# Side-chain chemistry at a minibinder interface with a DUF4468 protein

The site on this bacterial DUF4468 domain-containing protein poses a problem of mixed chemistry. Aliphatic and aromatic side chains lie among hydroxyls, amides and charges, so a binder must cover nonpolar surface without stranding polar groups away from water. Here a 77-residue helical minibinder was varied against that site, each variant being made from the best design so far and compared with it. All structures and binding changes were computed from modelled interfaces, not measured.

Target sequence: MKLFFGMISLFLAGCAGLQPVTDADRTFERVVEAPGYSKEQIFNGTKIWIAENFKSAKAVLEYENKDAGTLIGNGIISYPCSGLECIAKADWKVPFTMRVDIKDQKFRLTFSNLHLSWPPSYNRTYGAQPGHDGPIRTKSDLDAVRPVLLKFGDQLLASFGKDKGKSDW

Starting binder sequence: PSAEEIRALAKTIKEILETLISILDNGPTLKQQYKALATVQVLAAIVLKYKNQFSKDDLYDMLFLIKDVYRDLLIAN

Folding the sequences together gives this model.
């Protein structure tokens, strides 16, 4: 009986999630206030955060210009699955590009080149299935990923306070 | 449920999933895609409910097919 009622709710959750997204939808930004932090503090703190939180730091950071206050890097997160979809999406990865534009007491994150990827797989009964890497295509996948990436702003800001504590040694 | 009932359930689930994959591989309409998504969610819930009672081979087969339905829904769009 409980499963039956849950199935009714799922039927109402509709085709809207399968709607395709555009290139404009896959690009988004956030301005974060960083009171008490200079441009140089934010720049150095952001480089540390990227090195700690993105995979291979050397392959991740594509561009840096200290005078302009610009950092551009490539990152990968695991797909932020929840519930039943984790059966399928737990081994999905989300490559992305993050641009950071820095001024005194604020910075702007811009996310672009959002992809979904998964590895090849094999099943004894059904054979091999190729891997995939391509742009995020559906509204539901973008809606799952966007908030996770935008939260990097809060994580970055919090990390600057951690760095201040370390400099007081 | 009995072992025979669990094996019959696995067979039924696999047949439904194979049918969904066939539909999704052959130019599915948006309505067919929505129905496939709703169906695979129901089947995934059933598979998880009885995960410790299926044979390992049946479980691996069903999880593989479920993954394939989700992947085909991505590619179909």
């Amino acid at each position: 009986m409980k499963l039956f009622f849950g199935m009714i709710s799922l039927f109402l959750a509709g085709c809207a999630g399968l709607q395709p997204v555009t290139d404009a939808d896959r690009t988004f930004e956030r301005v974060v206030e960083a009171p008490g932090y200079s441009k140089e503090q934010i720049f150095n703190g952001t480089k540390i955060w990227i090195a700690e939180n993105f995979k291979s730091a050397k392959a991740v950071l594509e561009y840096e210009n200290k005078d302009a206050g610009t950092l551009i890097g490539n990152g990968i997160i695991s797909y932020p699955c929840s519930g039943l979809e984790c059966i399928a999406k737990a081994d999905w990865k989300v490559p992305f590009t993050m641009r950071v534009d820095i001024k005194d007491q604020k910075f702007r994150l811009t996310f672009s080149n959002l992809h979904l990827s998964w590895p090849p797989s094999y099943n004894r009964t059904y054979g091999a299935q190729p891997g995939h890497d391509g742009p995020i295509r559906t509204k539901s996948d973008l809606d799952a990923v966007r908030p996770v990436l935008l939260k990097f702003g809060d994580q970055l800001l919090a990390s600057f306070g951690k760095d201040k504590g370390k400099s007081d040694w | 449920p009995s072992a025979e009932e669990i094996r019959a359930l696995a067979k039924t689930i696999k047949e439904i999933l194979e049918t969904l994959i066939s539909i999704l591989d052959n130019g599915p309409t948006l309505k067919q895609q929505y129905k496939a998504l709703a169906t695979v969610q129901v089947l995934a819930a059933i598979v998880l409910k009885y995960k410790n009672q299926f044979s390992k081979d049946d479980l691996y087969d069903m999880l593989f097919l479920i993954k394939d339905v989700y992947r085909d829904l991505l590619i179909a769009n």

## The surfaces around target Y126, Q129 and A88

The first swap, F64→H, replaced a phenylalanine on binder helix 3 that lay against target S121, Y122, N123, Y126 and Q129. The variant was predicted to be a worse binder than the starting design and was set aside. Histidine only grazed target Y122 and N123, and the hydrogen bonds from binder E18 to target Y126 and from binder D61 to target N123 disappeared. The smaller, more polar ring probably filled this surface less well.

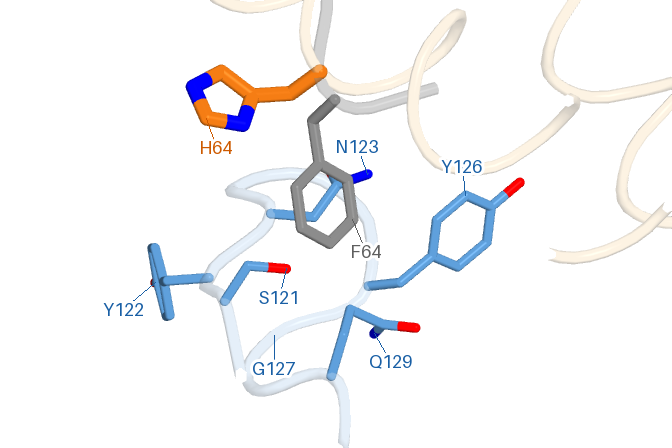
F64→H beside target S121, Y122, N123, Y126 and Q129, with the old side chain gray, the new one orange and target residues blue. Here and below, any dashes link polar atoms that lie close in one sampled model; the text goes by what most predictions agree on, which may be fewer bonds.

E18→P/L30→E altered a helix 1 glutamate hydrogen-bonded to target Y126 and a helix 2 leucine that brushed target L18. With these swaps, the binder ranked far below the starting design in predicted binding. Proline still met Y126 but without the hydrogen bond, and the new glutamate skimmed target P20. The binder shifted, and its D61 lost hydrogen bonds to target N123 and T125. Proline may have distorted helix 1, although neither swap was tested alone.

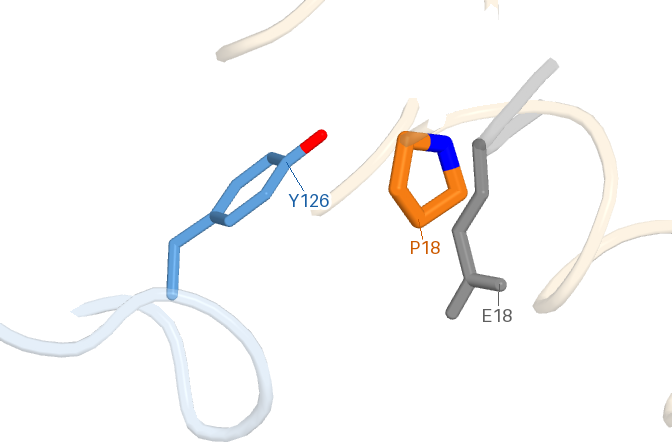
E18→P beside target Y126.

K67→I/I75→D changed two helix 3 residues. The lysine had rested on target A88 and formed a salt bridge with target D91, while the isoleucine's backbone had hydrogen-bonded to target R137. The predicted outcome was a large loss of binding. The variant could not be placed reliably on the target, so its contacts are unknown. Removal of the salt bridge and the new charge at position 75 are both plausible causes.

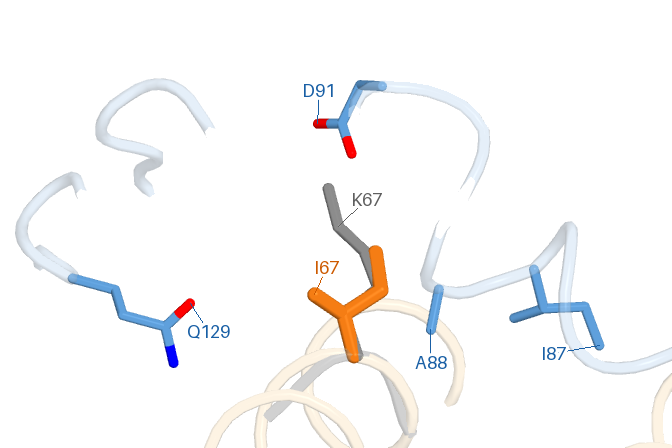
K67→I, laid onto the earlier design's pose, near target I87, A88, D91 and Q129.

D68→Q replaced a helix 3 aspartate that hydrogen-bonded to target Q129. As a result, predicted affinity was gained, and the variant became the best design so far. Glutamine lay against Q129 instead, while binder R71 left that residue and gained a hydrogen bond to the backbone of target P119. A neutral amide is cheaper to bury than a carboxylate, and it may also have freed the nearby arginine to reorient.

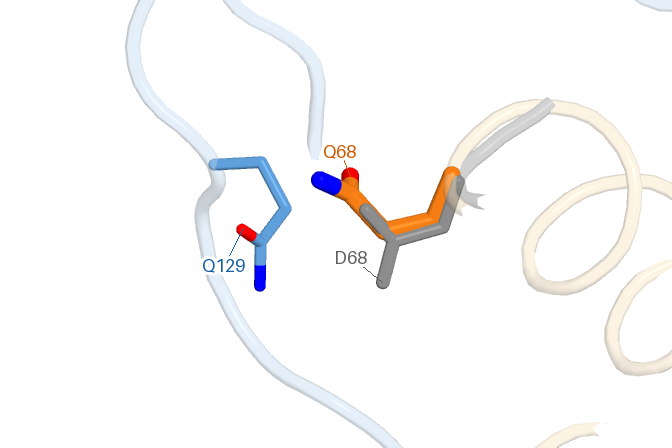
D68→Q beside target Q129.

E18→L/Y70→N exchanged the glutamate bonded to target Y126 and a helix 3 tyrosine that covered target A88. Against the best design so far, the pair was predicted to leave a poorer binder. Both new residues kept those partners, but leucine could not hydrogen-bond to Y126, and binder D61 no longer fitted closely against target T125. The missing bond, the smaller surface of asparagine, or both could account for the decline.

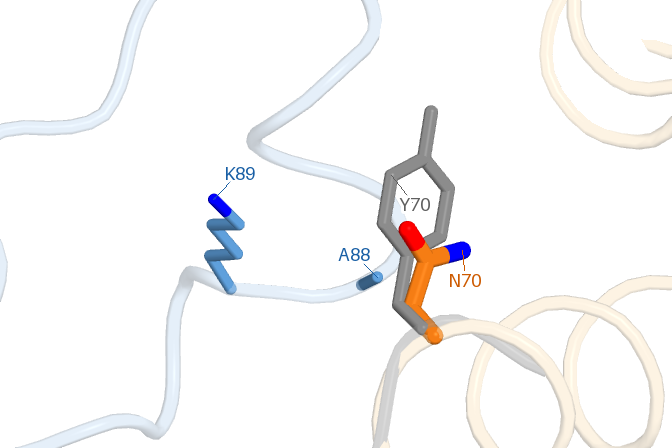
Y70→N beside target A88 and K89.

## Contacts along binder helices 2 and 3

L48→M/D72→K involved a helix 2 leucine seated against target L84 and I87, and a helix 3 aspartate with no lasting target contact. This variant was modelled as a better binder than the best design so far, and both swaps were carried forward with D68→Q. Methionine kept the leucine's partners, lysine lightly met target Q129, and binder Q68 gained a hydrogen bond to target S121. A more flexible nonpolar chain or a less acidic helix 3 may have helped, but their contributions could not be separated.

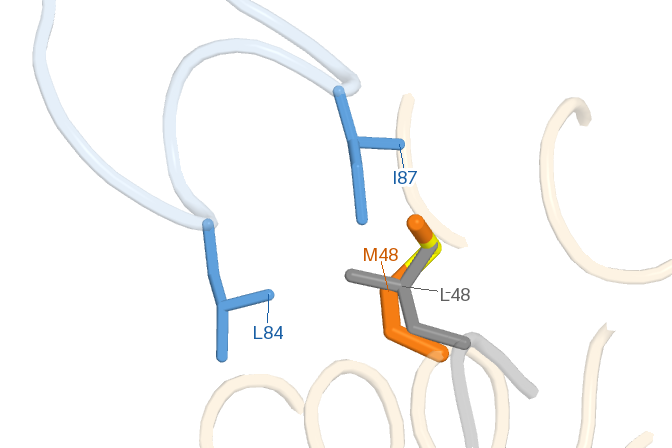
L48→M beside target L84 and I87.

D61→E/F64→H combined the earlier histidine swap with a longer acid at helix 3 position 61, where aspartate had hydrogen-bonded to target N123 and T125 and touched Y126. The computed binding ranked far below that of the best design so far. Glutamate kept the bond to T125 but not N123, and histidine lacked the phenylalanine's contacts with target S121 and Y122. Binder Q68 and R71 also lost their bonds to S121, and R71 its bond to target P119, suggesting that these neighbouring contacts depend on one another.

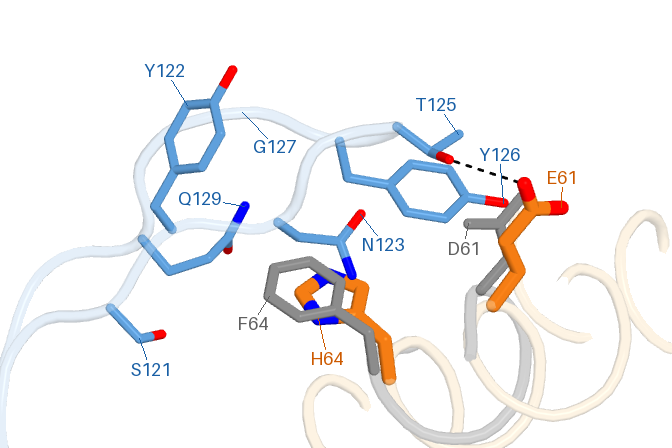
D61→E/F64→H among target S121, Y122, N123, T125, Y126 and Q129.

Y34→E/I75→T replaced a helix 2 tyrosine that lay along target C15, A16 and L18, bonding to the backbone of the first two, and an isoleucine that now touched target W118. The predicted outcome was no real change in binding, and neither swap was kept. Glutamate contacted target G14 and C15 and retained the C15 backbone bond, whereas threonine found no steady partner. Neither original side chain appeared essential, unless the two effects cancelled.

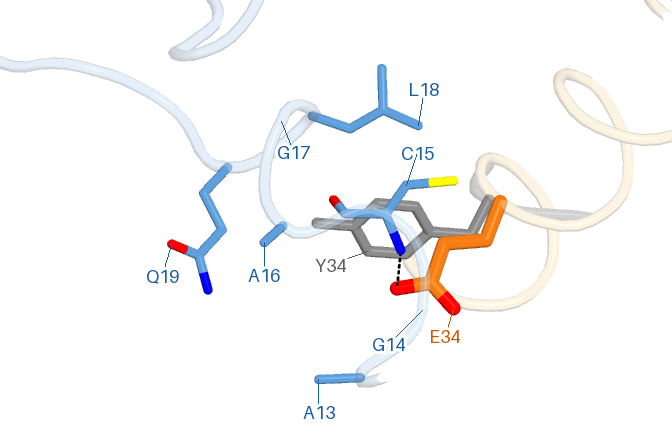
Y34→E beside the target stretch from A13 to Q19.

F64→R put a flexible cation in place of the ring that spanned target S121, Y122, N123, Y126 and Q129. As a result, much of the predicted affinity was lost. Arginine made only glancing contact with Y122 and N123. Binder D61 gained a salt bridge to target R124 but lost its bond to N123, and binder E18 parted from Y126. As with histidine, the likely reason is that a polar side chain could not reproduce the fit of a nonpolar ring.

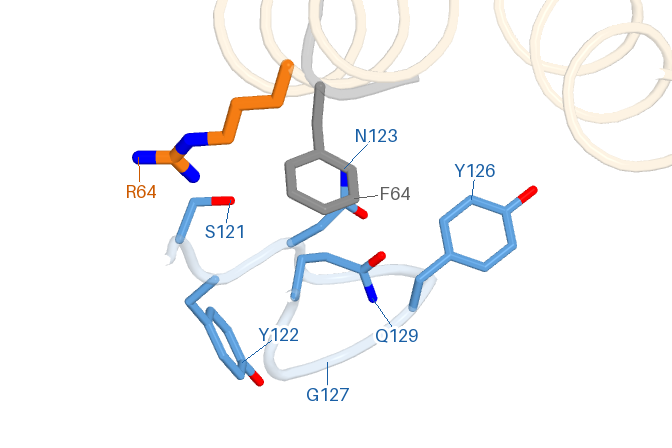
F64→R among target S121, Y122, N123, Y126 and Q129.

## The rim near target R124 and F11

D57→E lengthened a helix 3 aspartate that formed a salt bridge with target R124. The swap was predicted to leave binding essentially unchanged and was not retained. Glutamate lost the bridge and only just reached target T125. Ion pairs at an interface's edge compete with water, which may explain why this one seemed dispensable.

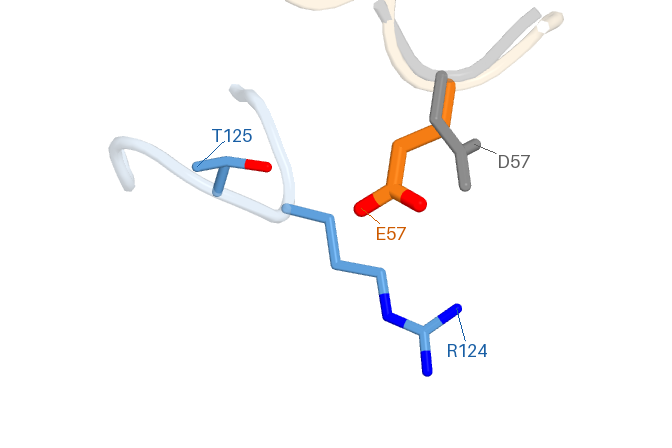
D57→E beside target R124 and T125.

A38→E introduced a charge on helix 2, where alanine made faint contact with target F11. The variant was predicted to be about as good a binder as the best design so far, which stayed in place. Glutamate touched F11 just as faintly, so its carboxylate could probably remain in water.

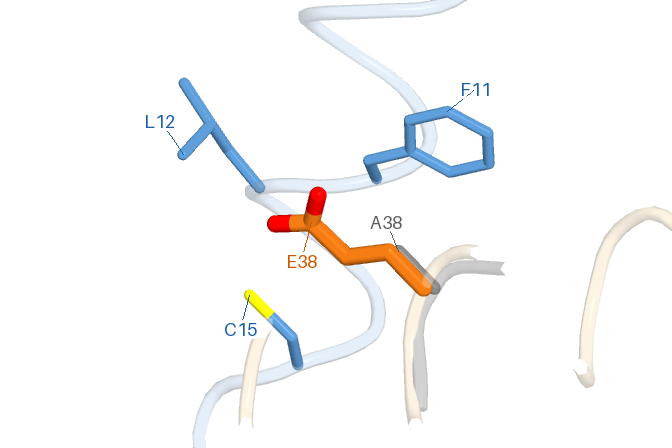
A38→E near target F11, L12 and C15.

## Helix 3 against target W118, I87 and N123

I75→T, now made alone, replaced the isoleucine lying on target W118. With this swap, the binder ranked alongside the best design so far in predicted binding, and isoleucine was kept. Threonine contacted target W118 and H132 here, although it had lacked a steady partner when paired with Y34→E. Both results suggest that this position tolerates a smaller, uncharged, branched residue.

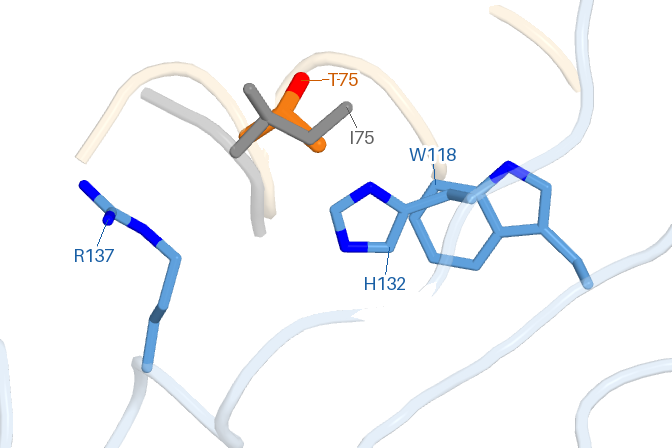
I75→T beside target W118, H132 and R137.

L74→A shortened a helix 3 leucine that pressed against target L116 and W118. The computed outcome was a gain in binding, and the swap joined the best design so far. Alanine sat against target W92 and W118. Elsewhere, binder L30 met target L18, binder I75 met target R137, and binder N77 hydrogen-bonded to the backbone of target L18. Removing bulk probably let this end of the helix settle closer to the target.

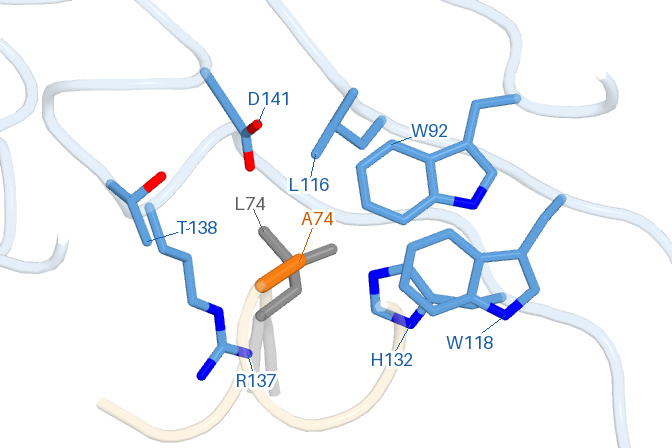
L74→A among target W92, L116, W118, H132 and R137.

L63→K placed a charge on helix 3 where leucine touched target I87. Predicted affinity was neither gained nor lost, and the swap was not carried forward. Lysine maintained the contact, while binder Y34 lost touch with target A16. The lysine's methylene groups may have stood in for leucine, leaving its amine solvated.

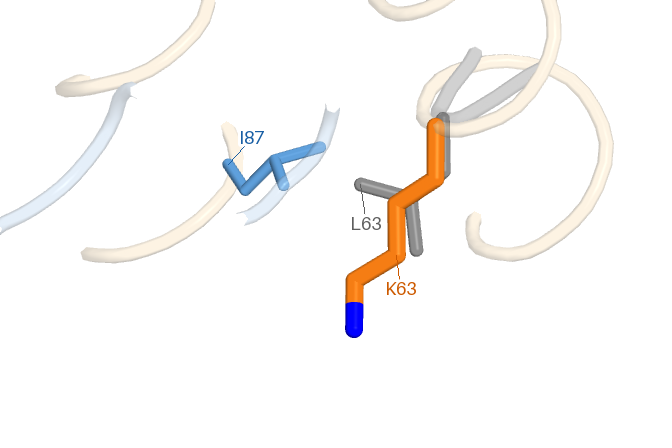
L63→K beside target I87.

L73→A trimmed a helix 3 leucine in marginal contact with target L18 and T138. Against the best design so far, it was predicted to leave binding about the same, so leucine stayed. Alanine still brushed T138, and binder Y34 traded its contacts with target A16 and L18 and its bond to C15 for a contact with G14. The leucine apparently contributed little, and the tyrosine's exact arrangement again seemed unimportant.

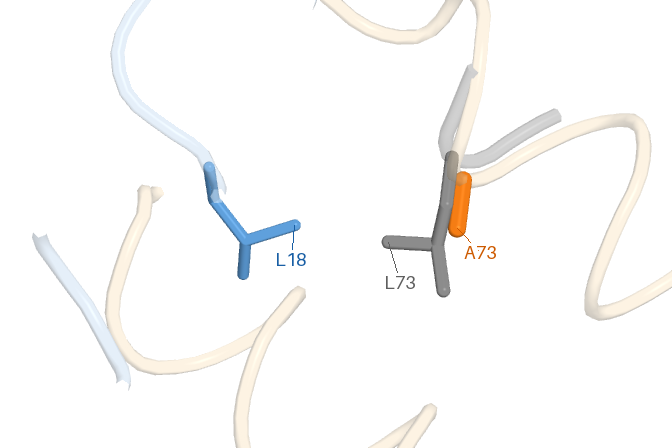
L73→A near target L18.

D61→H/Y70→D replaced the aspartate bonded to target N123 and T125 and the tyrosine resting on target A88 and K89. The variant was predicted to be a worse binder than the best design so far. Histidine bonded to target Y126 instead, and the new aspartate reached only A88. Binder F64 withdrew from target S121 and Y122, and binder Q68 lost its bond to S121. Either a disturbed polar network or the missing tyrosine ring could be responsible.

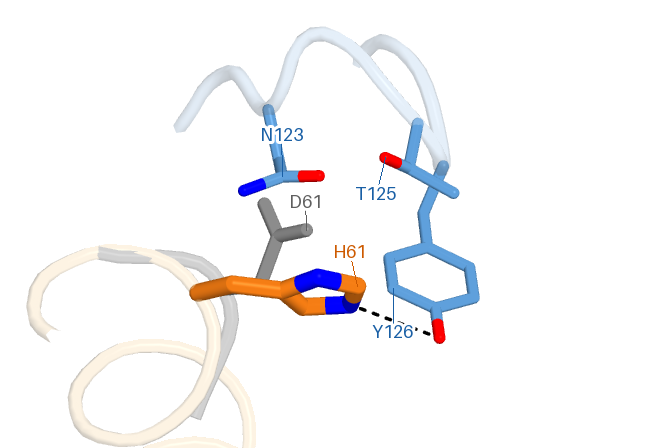
D61→H beside target N123, T125 and Y126.

## The interface as a whole

The best design overall carried L48→M/D68→Q/D72→K/L74→A. It was predicted to bind far better than the starting design, with a confidently modelled interface.

Final binder sequence: PSAEEIRALAKTIKEILETLISILDNGPTLKQQYKALATVQVLAAIVMKYKNQFSKDDLYDMLFLIKQVYRKLAIAN

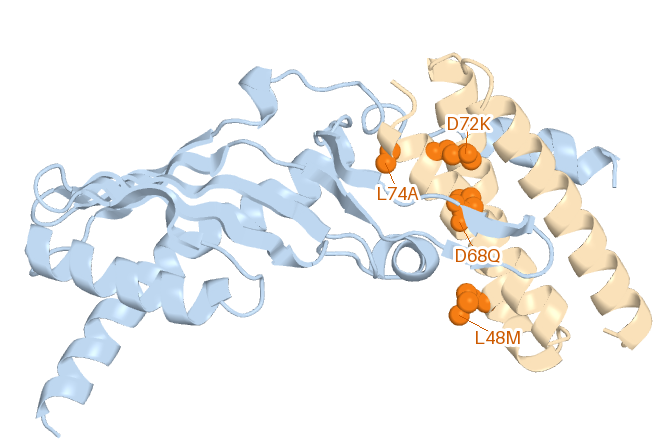
The final complex, with the target pale blue, the binder pale orange and the side chains that differ from the start as orange spheres.

The predictions favor an interface carried by binder helix 3. The clearest preference is for phenylalanine at position 64, facing the target strands from S121 to Q129. Neutral glutamine is favored over aspartate at 68, and small alanine over leucine at 74, against target W92 and W118. Binder R71, never varied, bridges to target D91 and lies against both tryptophans.

Paired swaps give weaker support for keeping binder E18 and D61 as hydrogen-bonding acids, K67 as a cation for target D91, and Y70 as a ring over target A88 and K89. Binder M48, on target L84 and I87, and binder K72 were favored only as a pair. Binder positions 34, 38, 57, 63, 73 and 75 each tolerated a swap without predicted gain. The predictions argue against histidine or arginine at 64 and, less certainly, against proline at 18, glutamate at 30, a longer acid or histidine at 61, small polar residues at 70 and aspartate at 75.